The target is an ArsR family transcriptional regulator from the DPANN group: MNDELRIFLARSKLRIKVLQELDEKPQIASFLAKKIKKHREVVSRIFLDLQKRTLAICTNPKAPSFRHYKITDKGKITLKELRDLEF

The starting nanobody, numbered sequentially along its chain rather than by an antibody scheme, was: QVQLVESGGGLVQAGGSLRLSCAASGRTDDIFVNGWFRQAPGKEREFVAAIKWLGDKTYYADSVKGRFTISRDNAKNTVYLQMNSLKPEDTAVYYCAAAGTLPTTPAPSRFDYWGQGTQVTVSS

Here is the predicted structure of the unmutated complex.
């Protein structure tokens, strides 16, 4: 995991939480937002930021609504590295 | 804003044990890492132990490894430091600390919140 990605995640517990939720199962922004008690727009922005960094991917990008996001292999590896990161 | 209050310090003979507590209040869901630091007279504040929110992974300074154990009770928002096999060189003010970001080093500057400290004195 490079330093830019580490800093991106290390500054937001919410970004890590969303990535963990995607590791459990594919998610839709509105449903996840309700589960974690955040605004849908915040979760949707995090999904886009995670996808930009190839940590998540939308599986139905042409859908007009209810876009599904899932964690990528890079996303799973990144979570493992964060969990195992030494001081 | 997070407030931290240490307790459990005192006077103990070498070889003895003490358990320090750190009660957290306020916006405790923003904490990534809880830690303990200590400062002996005339010395700089030094890292003792830390516990991460993610995966509950623990870290220890070499000088305390095997003798001290950090733990956390999330229901009580309380972090503990169990100190066994105490030595006179463990004598210090012990500070509870917390970080609102995930630090990459155990330096005091990486921790955002601090308690007022509790004195631990180990007599020979």
């Amino acid at each position: 995991m490079n330093d830019e990605l580490r800093i991106f995640l290390a500054r937001s517990k919410l970004r890590i939480k969303v990535l963990q939720e995607l590791d459990e199962k594919p998610q839709i922004a509105s449903f996840l937002a309700k589960k974690i008690k955040k605004h849908r727009e915040v979760v949707s922005r995090i999904f886009l930021d995670l996808q930009k960094r190839t940590l998540a991917i939308c599986t139905n990008p042409k859908a007009p609504s209810f876009r599904h996001y899932k964690i990528t292999d890079k996303g799973k590896i990144t979570l493992k590295e964060l969990r195992d990161l030494e001081f | 804003q997070v407030q931290l209050v240490e307790s459990g310090g005192g006077l103990v003979q070498a070889g003895g044990s003490l358990r320090l507590s750190c009660a957290a209040s306020g916006r405790t869901d923003d904490i990534f890492v809880n830690g303990w630091f200590r400062q002996a007279p005339g010395k700089e504040r030094e890292f003792v132990a830390a516990i991460k929110w993610l995966g509950d992974k623990t870290y220890y300074a070499d000088s305390v490894k095997g003798r001290f154990t950090i733990s956390r009770d999330n229901a009580k928002n309380t972090v503990y430091l169990q100190m066994n096999s105490l030595k006179p060189e463990d004598t210090a003010v012990y500070y509870c600390a917390a970080a609102g970001t995930l630090p990459t080093t155990p330096a005091p500057s990486r921790f955002d919140y601090w308690g007022q400290g509790t004195q631990v004195t180990v007599s020979s």

Every structure and every effect on binding described here came from computational prediction, not from measurement.

The first trial made F32V+K52Y, in the nanobody's CDR1 and CDR2. The starting design, our first incumbent, had no reliable placement on the target, so neither old residue had known partners. Computed binding went down. The variant was just as hard to place, leaving no contacts to explain the cost of shrinking a ring and exchanging a positive charge for an aromatic group.

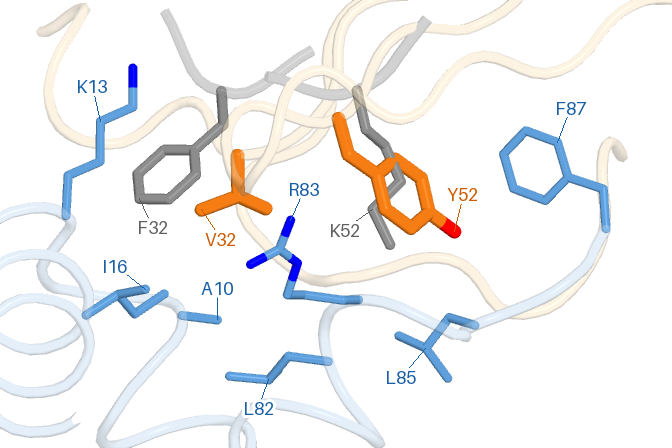
F32V+K52Y near target K13, I16, L85 and F87, with old side chains in gray, new ones in orange and target residues in blue. These views use one predicted model apiece and draw its polar contacts as dashes; a bond that most other predictions lack is treated as absent in the text.

Trial 2, F32H+Y59S, put a more polar ring in CDR1 and a small serine in CDR2, again replacing residues with no assignable contacts. The variant was predicted to bind about as well as the incumbent. Its position remained uncertain, and the starting design stayed.

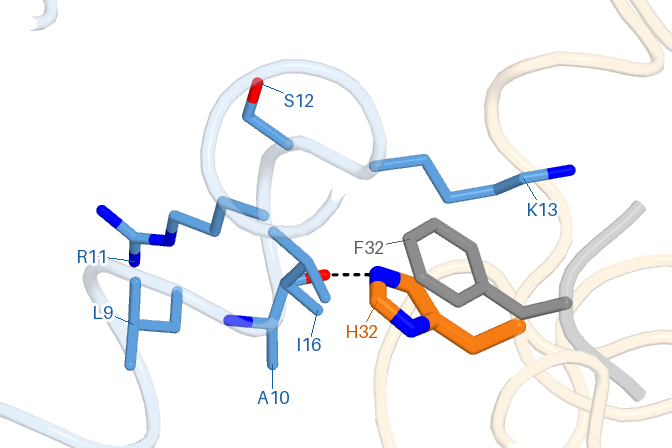
F32H with target A10, R11, S12, K13 and I16.

Trial 3 moved to CDR3 with L102Y+T105M, enlarging two side chains whose partners were unknown. Computed binding was essentially unchanged. The added bulk produced no well-defined complex, and neither substitution was kept.

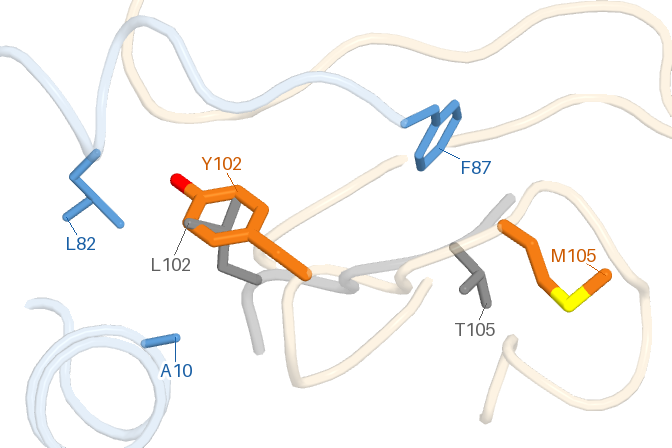
L102Y+T105M with target A10, L82 and F87.

In trial 4, K52V+T104A removed a charge from CDR2 and a hydroxyl from CDR3, both still without established contacts. This design was predicted to bind worse. It did not settle on the target either, so the structure offered no reason.

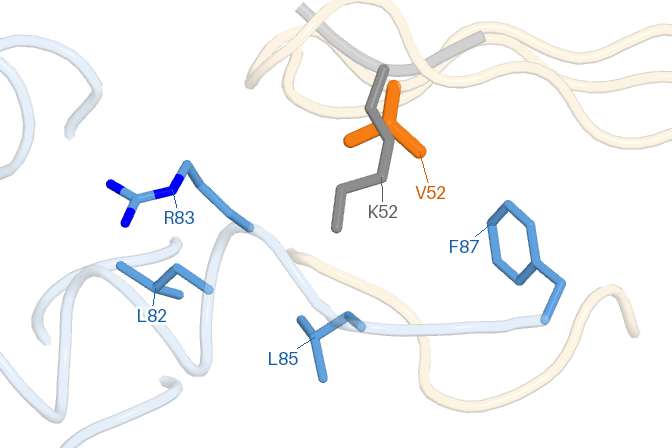
K52V with target L82, R83, L85 and F87.

Trial 5 tried F32N+K52A, an amide and a methyl group in place of the same unplaced phenylalanine and lysine. Down went computed binding, with the complex still undefined. Every variant that had removed the charge at position 52 had lost ground, which hinted that it mattered, although each had carried a second substitution.

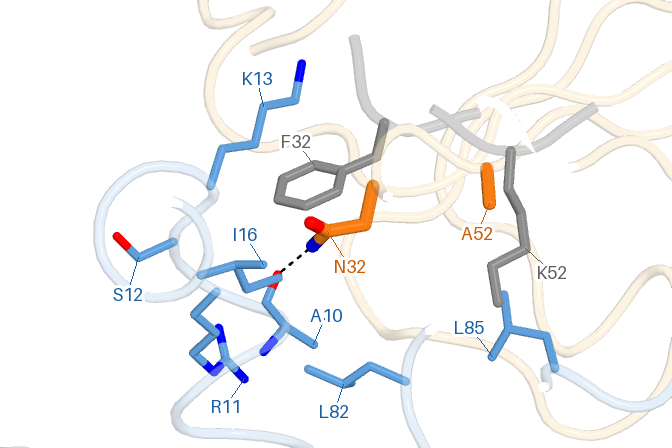
F32N+K52A with target A10, K13, I16, L82 and L85.

W53D+T105F, in trial 6, swapped a CDR2 tryptophan for a small acid and added a ring to CDR3; neither old residue had a known partner. The prediction was for worse binding. With no trustworthy arrangement before or after, the two effects could not be separated.

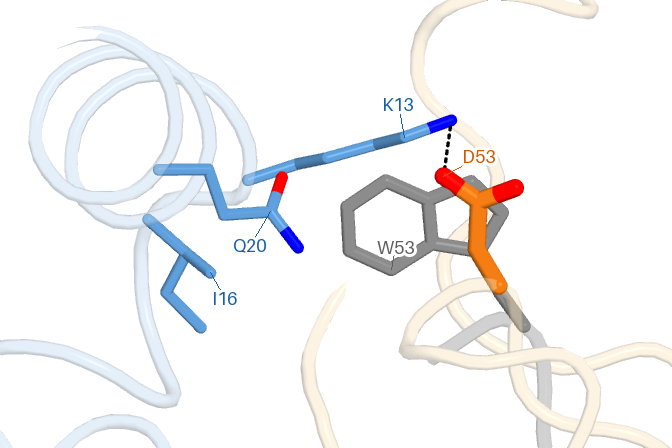
W53D with target K13, I16 and Q20.

Trial 7 changed all three loops with F32L+K57E+L102P, at positions whose contacts were still unresolved. Computed binding fell, and no clear binding mode emerged. Reversing a charge or restricting the backbone with proline could each have been costly, but no contacts were available to decide.

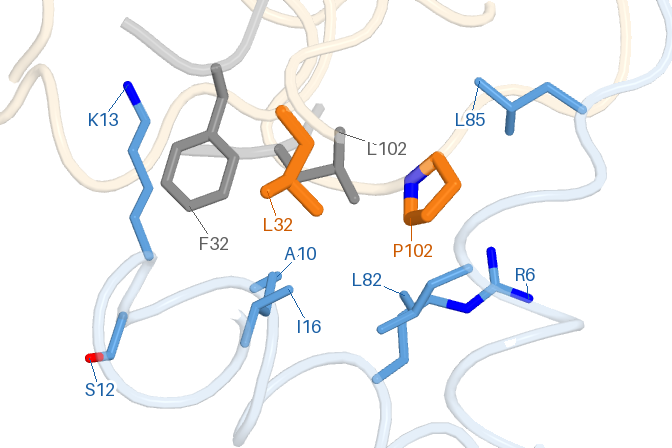
F32L+L102P with target A10, K13, I16, L82 and L85.

Trial 8 paired F32H+G100L, replacing the CDR1 phenylalanine and a CDR3 glycine, neither with defined contacts. The variant was predicted to bind better and became the incumbent. The nanobody now had a definite placement, in which H32 grazed target K13 and I16 while L100 made no consistent contact. Such sparse contacts hardly explained the gain. F32H had made no difference alongside Y59S, so perhaps leucine helped by restricting a flexible loop, but G100L was never tested alone.

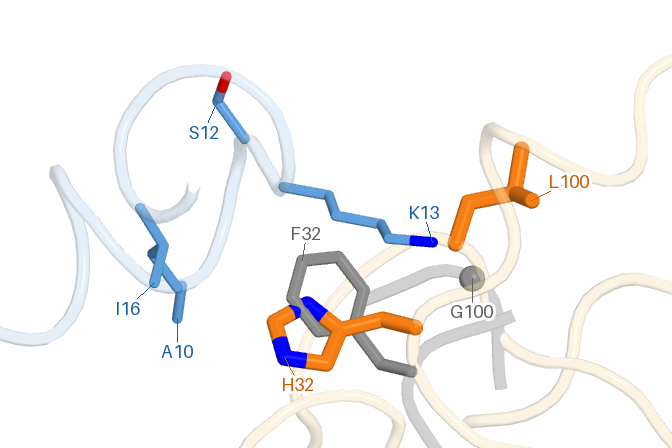
F32H+G100L with target A10, S12, K13 and I16.

Trial 9 introduced two acids, L54E+T104D. In CDR2, L54 had nestled against target I16, L82 and R83, while T104 in CDR3 had only brushed R6 and F87. Computed binding dropped sharply, and the defined placement was lost. The likelier culprit was L54E, since a carboxylate is expensive to bury against isoleucine and leucine even with an arginine nearby, though T104D may have contributed.

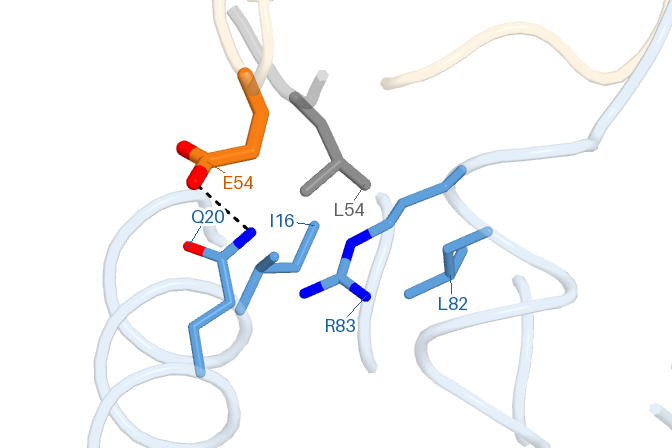
L54E with target I16, Q20, L82 and R83.

Trial 10 was D29A+K52R+Y59K. In CDR1, D29 had hydrogen-bonded through its backbone to target K13. In CDR2, K52 and Y59 had both bonded to the backbone of target L85, and Y59 had also lain against E86 and F87. Computed binding went up, and all three substitutions were carried forward.

A29 kept the bond to K13, which needed no particular side chain. R52 bonded to the backbones of both R83 and L85 and rested on F87, while K59 kept only the packing on F87. Elsewhere, the nanobody's F47 and P103 lost contact with F87, and its K57 lost a salt bridge to E86. Arginine plausibly outweighed those losses, because its broad guanidinium can reach several carbonyls where a helix ends and also lie against an aromatic ring. The trial did not isolate it, however.

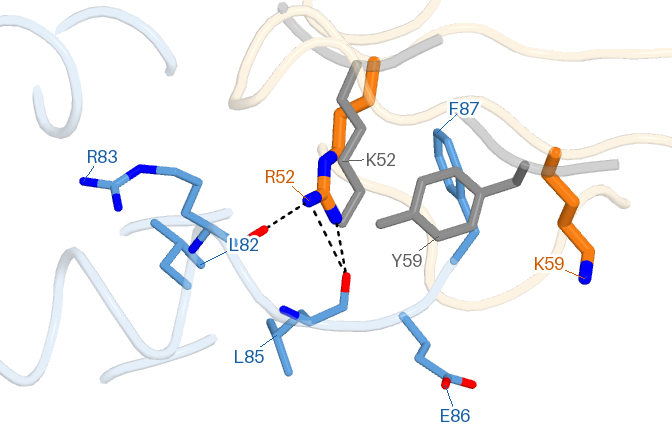
K52R+Y59K with target R83, L85, E86 and F87.

Trial 11, A29D+H32L, restored the CDR1 aspartate and made position 32 aliphatic. A29 had held the backbone bond to target K13, and H32 had lightly touched K13 and I16. The design was predicted to bind worse than the incumbent. D29 preserved the bond and L32 packed against K13, so the contacts did not account for the decline. Evidently an acid near that lysine and added packing on it did not guarantee a gain.

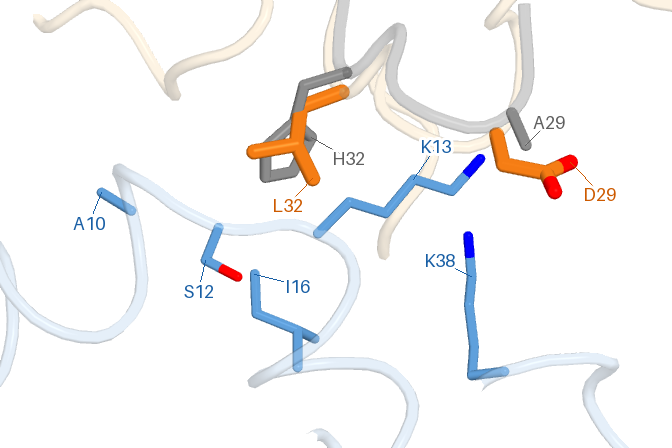
A29D+H32L with target A10, K13, I16 and K38.

Trial 12 altered neighbouring CDR3 residues with L102M+P103L. L102 had packed on target A10 and shared a main-chain hydrogen bond with it, whereas P103 had no persistent partner. Computed binding rose steeply, making this the new incumbent.

M102 retained both interactions with A10 and also reached L82 and L85, while L103 just skimmed F87. Around them, R52 exchanged its bond to the R83 backbone for one to that of E86, K59 gained a bond to the F87 backbone, and P106 settled against F87. The nanobody's V33 came away from F87, and its T101 stopped packing on R11. Methionine's long, flexible chain probably fitted this hydrophobic patch better than branched leucine; size alone seemed insufficient, given the earlier neutral result with tyrosine in another background. Removing the proline may also have let the loop adjust, so the credit belonged to the pair.

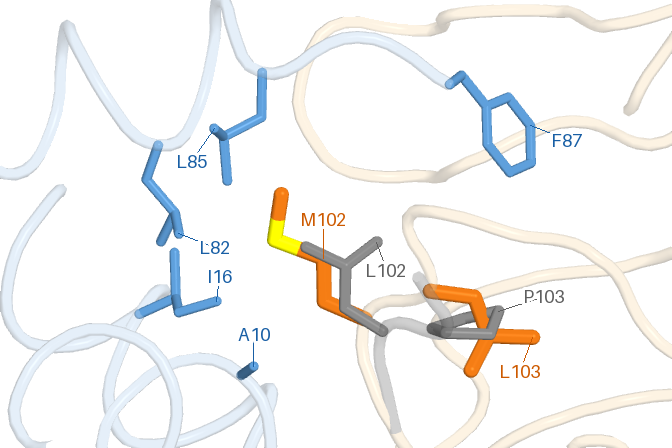
L102M+P103L with target A10, L82, L85 and F87.

Trial 13 placed two aromatic rings in CDR2 with R52F+T58F. R52 had bonded to the backbones of target L85 and E86 and lain against F87, which T58 had only grazed. The variant was predicted to bind far worse and could no longer be placed reliably. Phenylalanine cannot donate side-chain hydrogen bonds, so losing the arginine's hold on the backbone was a likely cause, consistent with the earlier uncharged replacements of K52. Crowding by F58 was also possible.

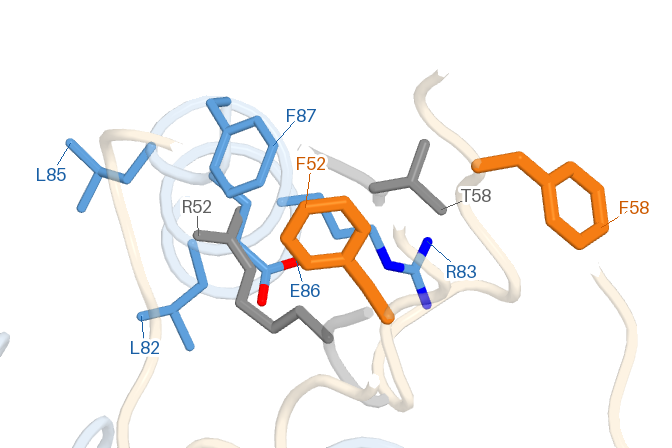
R52F+T58F with target L82, R83, L85, E86 and F87.

In trial 14, A50V+W53Y+T58V made three fairly conservative changes to CDR2. A50 had packed on target F87, T58 had been at its fringe, and W53 had spread across K13, I16, K17 and Q20. Computed binding went down a long way, and the complex lost its definition. Tyrosine may have covered that helical face less well than the larger indole, or valine at position 50 may have crowded F87.

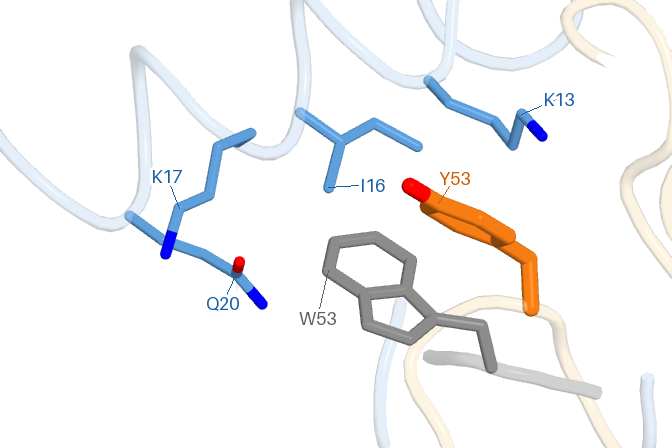
W53Y with target K13, I16, K17 and Q20.

Trial 15 made T101P+T104S in CDR3. Both threonines had been marginal at the interface, T101 beside target A10 and R11, and T104 beside L85, E86 and F87. Much worse binding was predicted, with no dependable placement. Those light contacts could scarcely explain so large a loss. Proline may have distorted the backbone next to M102, or T104 may have supported the loop, since every variant that replaced it fared worse.

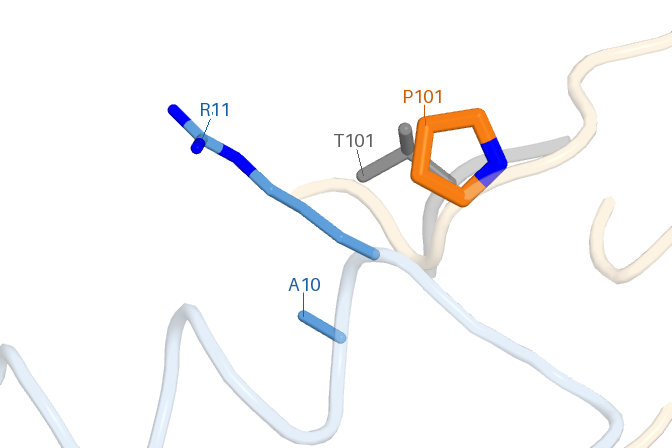
T101P with target A10 and R11, the variant laid onto the earlier design's pose.

Trial 16 combined R52F+W53I+G55A in CDR2. R52 had held the backbones of target L85 and E86 and packed on F87, W53 had covered K13, I16, K17 and Q20, and G55 had sat at the edge of R83. Computed binding plunged, and the nanobody again lacked a settled position. Losing the arginine's hydrogen bonds together with the tryptophan's broad surface was the probable reason, though alanine may also have strained the turn.

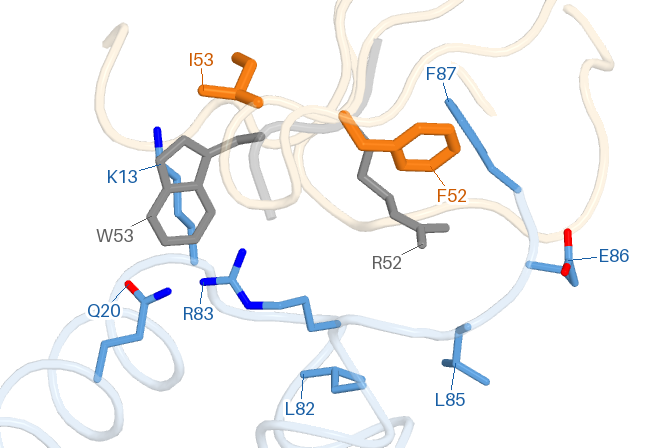
R52F+W53I with target K13, Q20, L85, E86 and F87, the variant laid onto the earlier design's pose.

The best design was therefore that of trial 12, carrying D29A+F32H+K52R+Y59K+G100L+L102M+P103L. It had a confidently modelled interface and was predicted to bind far better than the start. Its sequence was: QVQLVESGGGLVQAGGSLRLSCAASGRTADIHVNGWFRQAPGKEREFVAAIRWLGDKTKYADSVKGRFTISRDNAKNTVYLQMNSLKPEDTAVYYCAAALTMLTTPAPSRFDYWGQGTQVTVSS

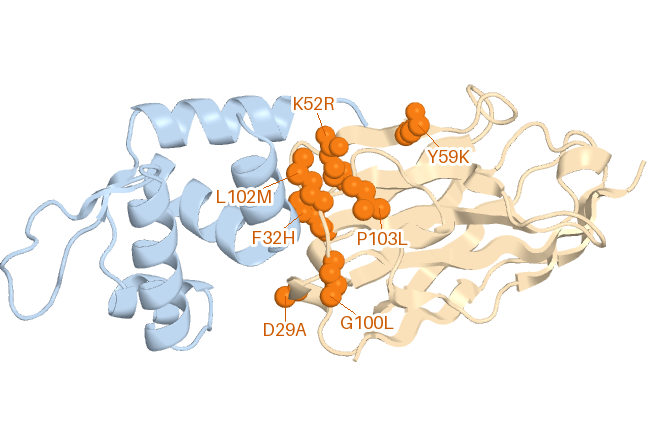
The whole final complex, with the target in pale blue, the nanobody in pale orange and side chains that differ from the start as orange spheres.

Taken together, the predictions favored a binder that held both the target's helical surface and its C-terminal tail. On the helices, they favored a broad aromatic at nanobody position 53 across K13, I16, K17 and Q20, an aliphatic side chain at 54 against I16, L82 and R83, and a flexible hydrophobic one at 102 reaching A10, L82 and L85. Hydrogen bonds from the nanobody backbone, at 29 and 31 to K13 and at 102 to A10, completed that side, although framework R72 remained near the like charge of K13.

At the tail, they favored long, positive hydrogen-bond donors directed at the target's backbone: R52 for L85 and E86, and K59 for F87. These two, with the nanobody's A50, K57 and P106, surrounded F87, and K57 also packed on target D84. Because substitutions always came in groups, the warnings apply to combinations, but the predictions disfavored those that removed the charge at 52, shrank W53, put an acid at 54, replaced T104 or introduced proline at 101 or 102.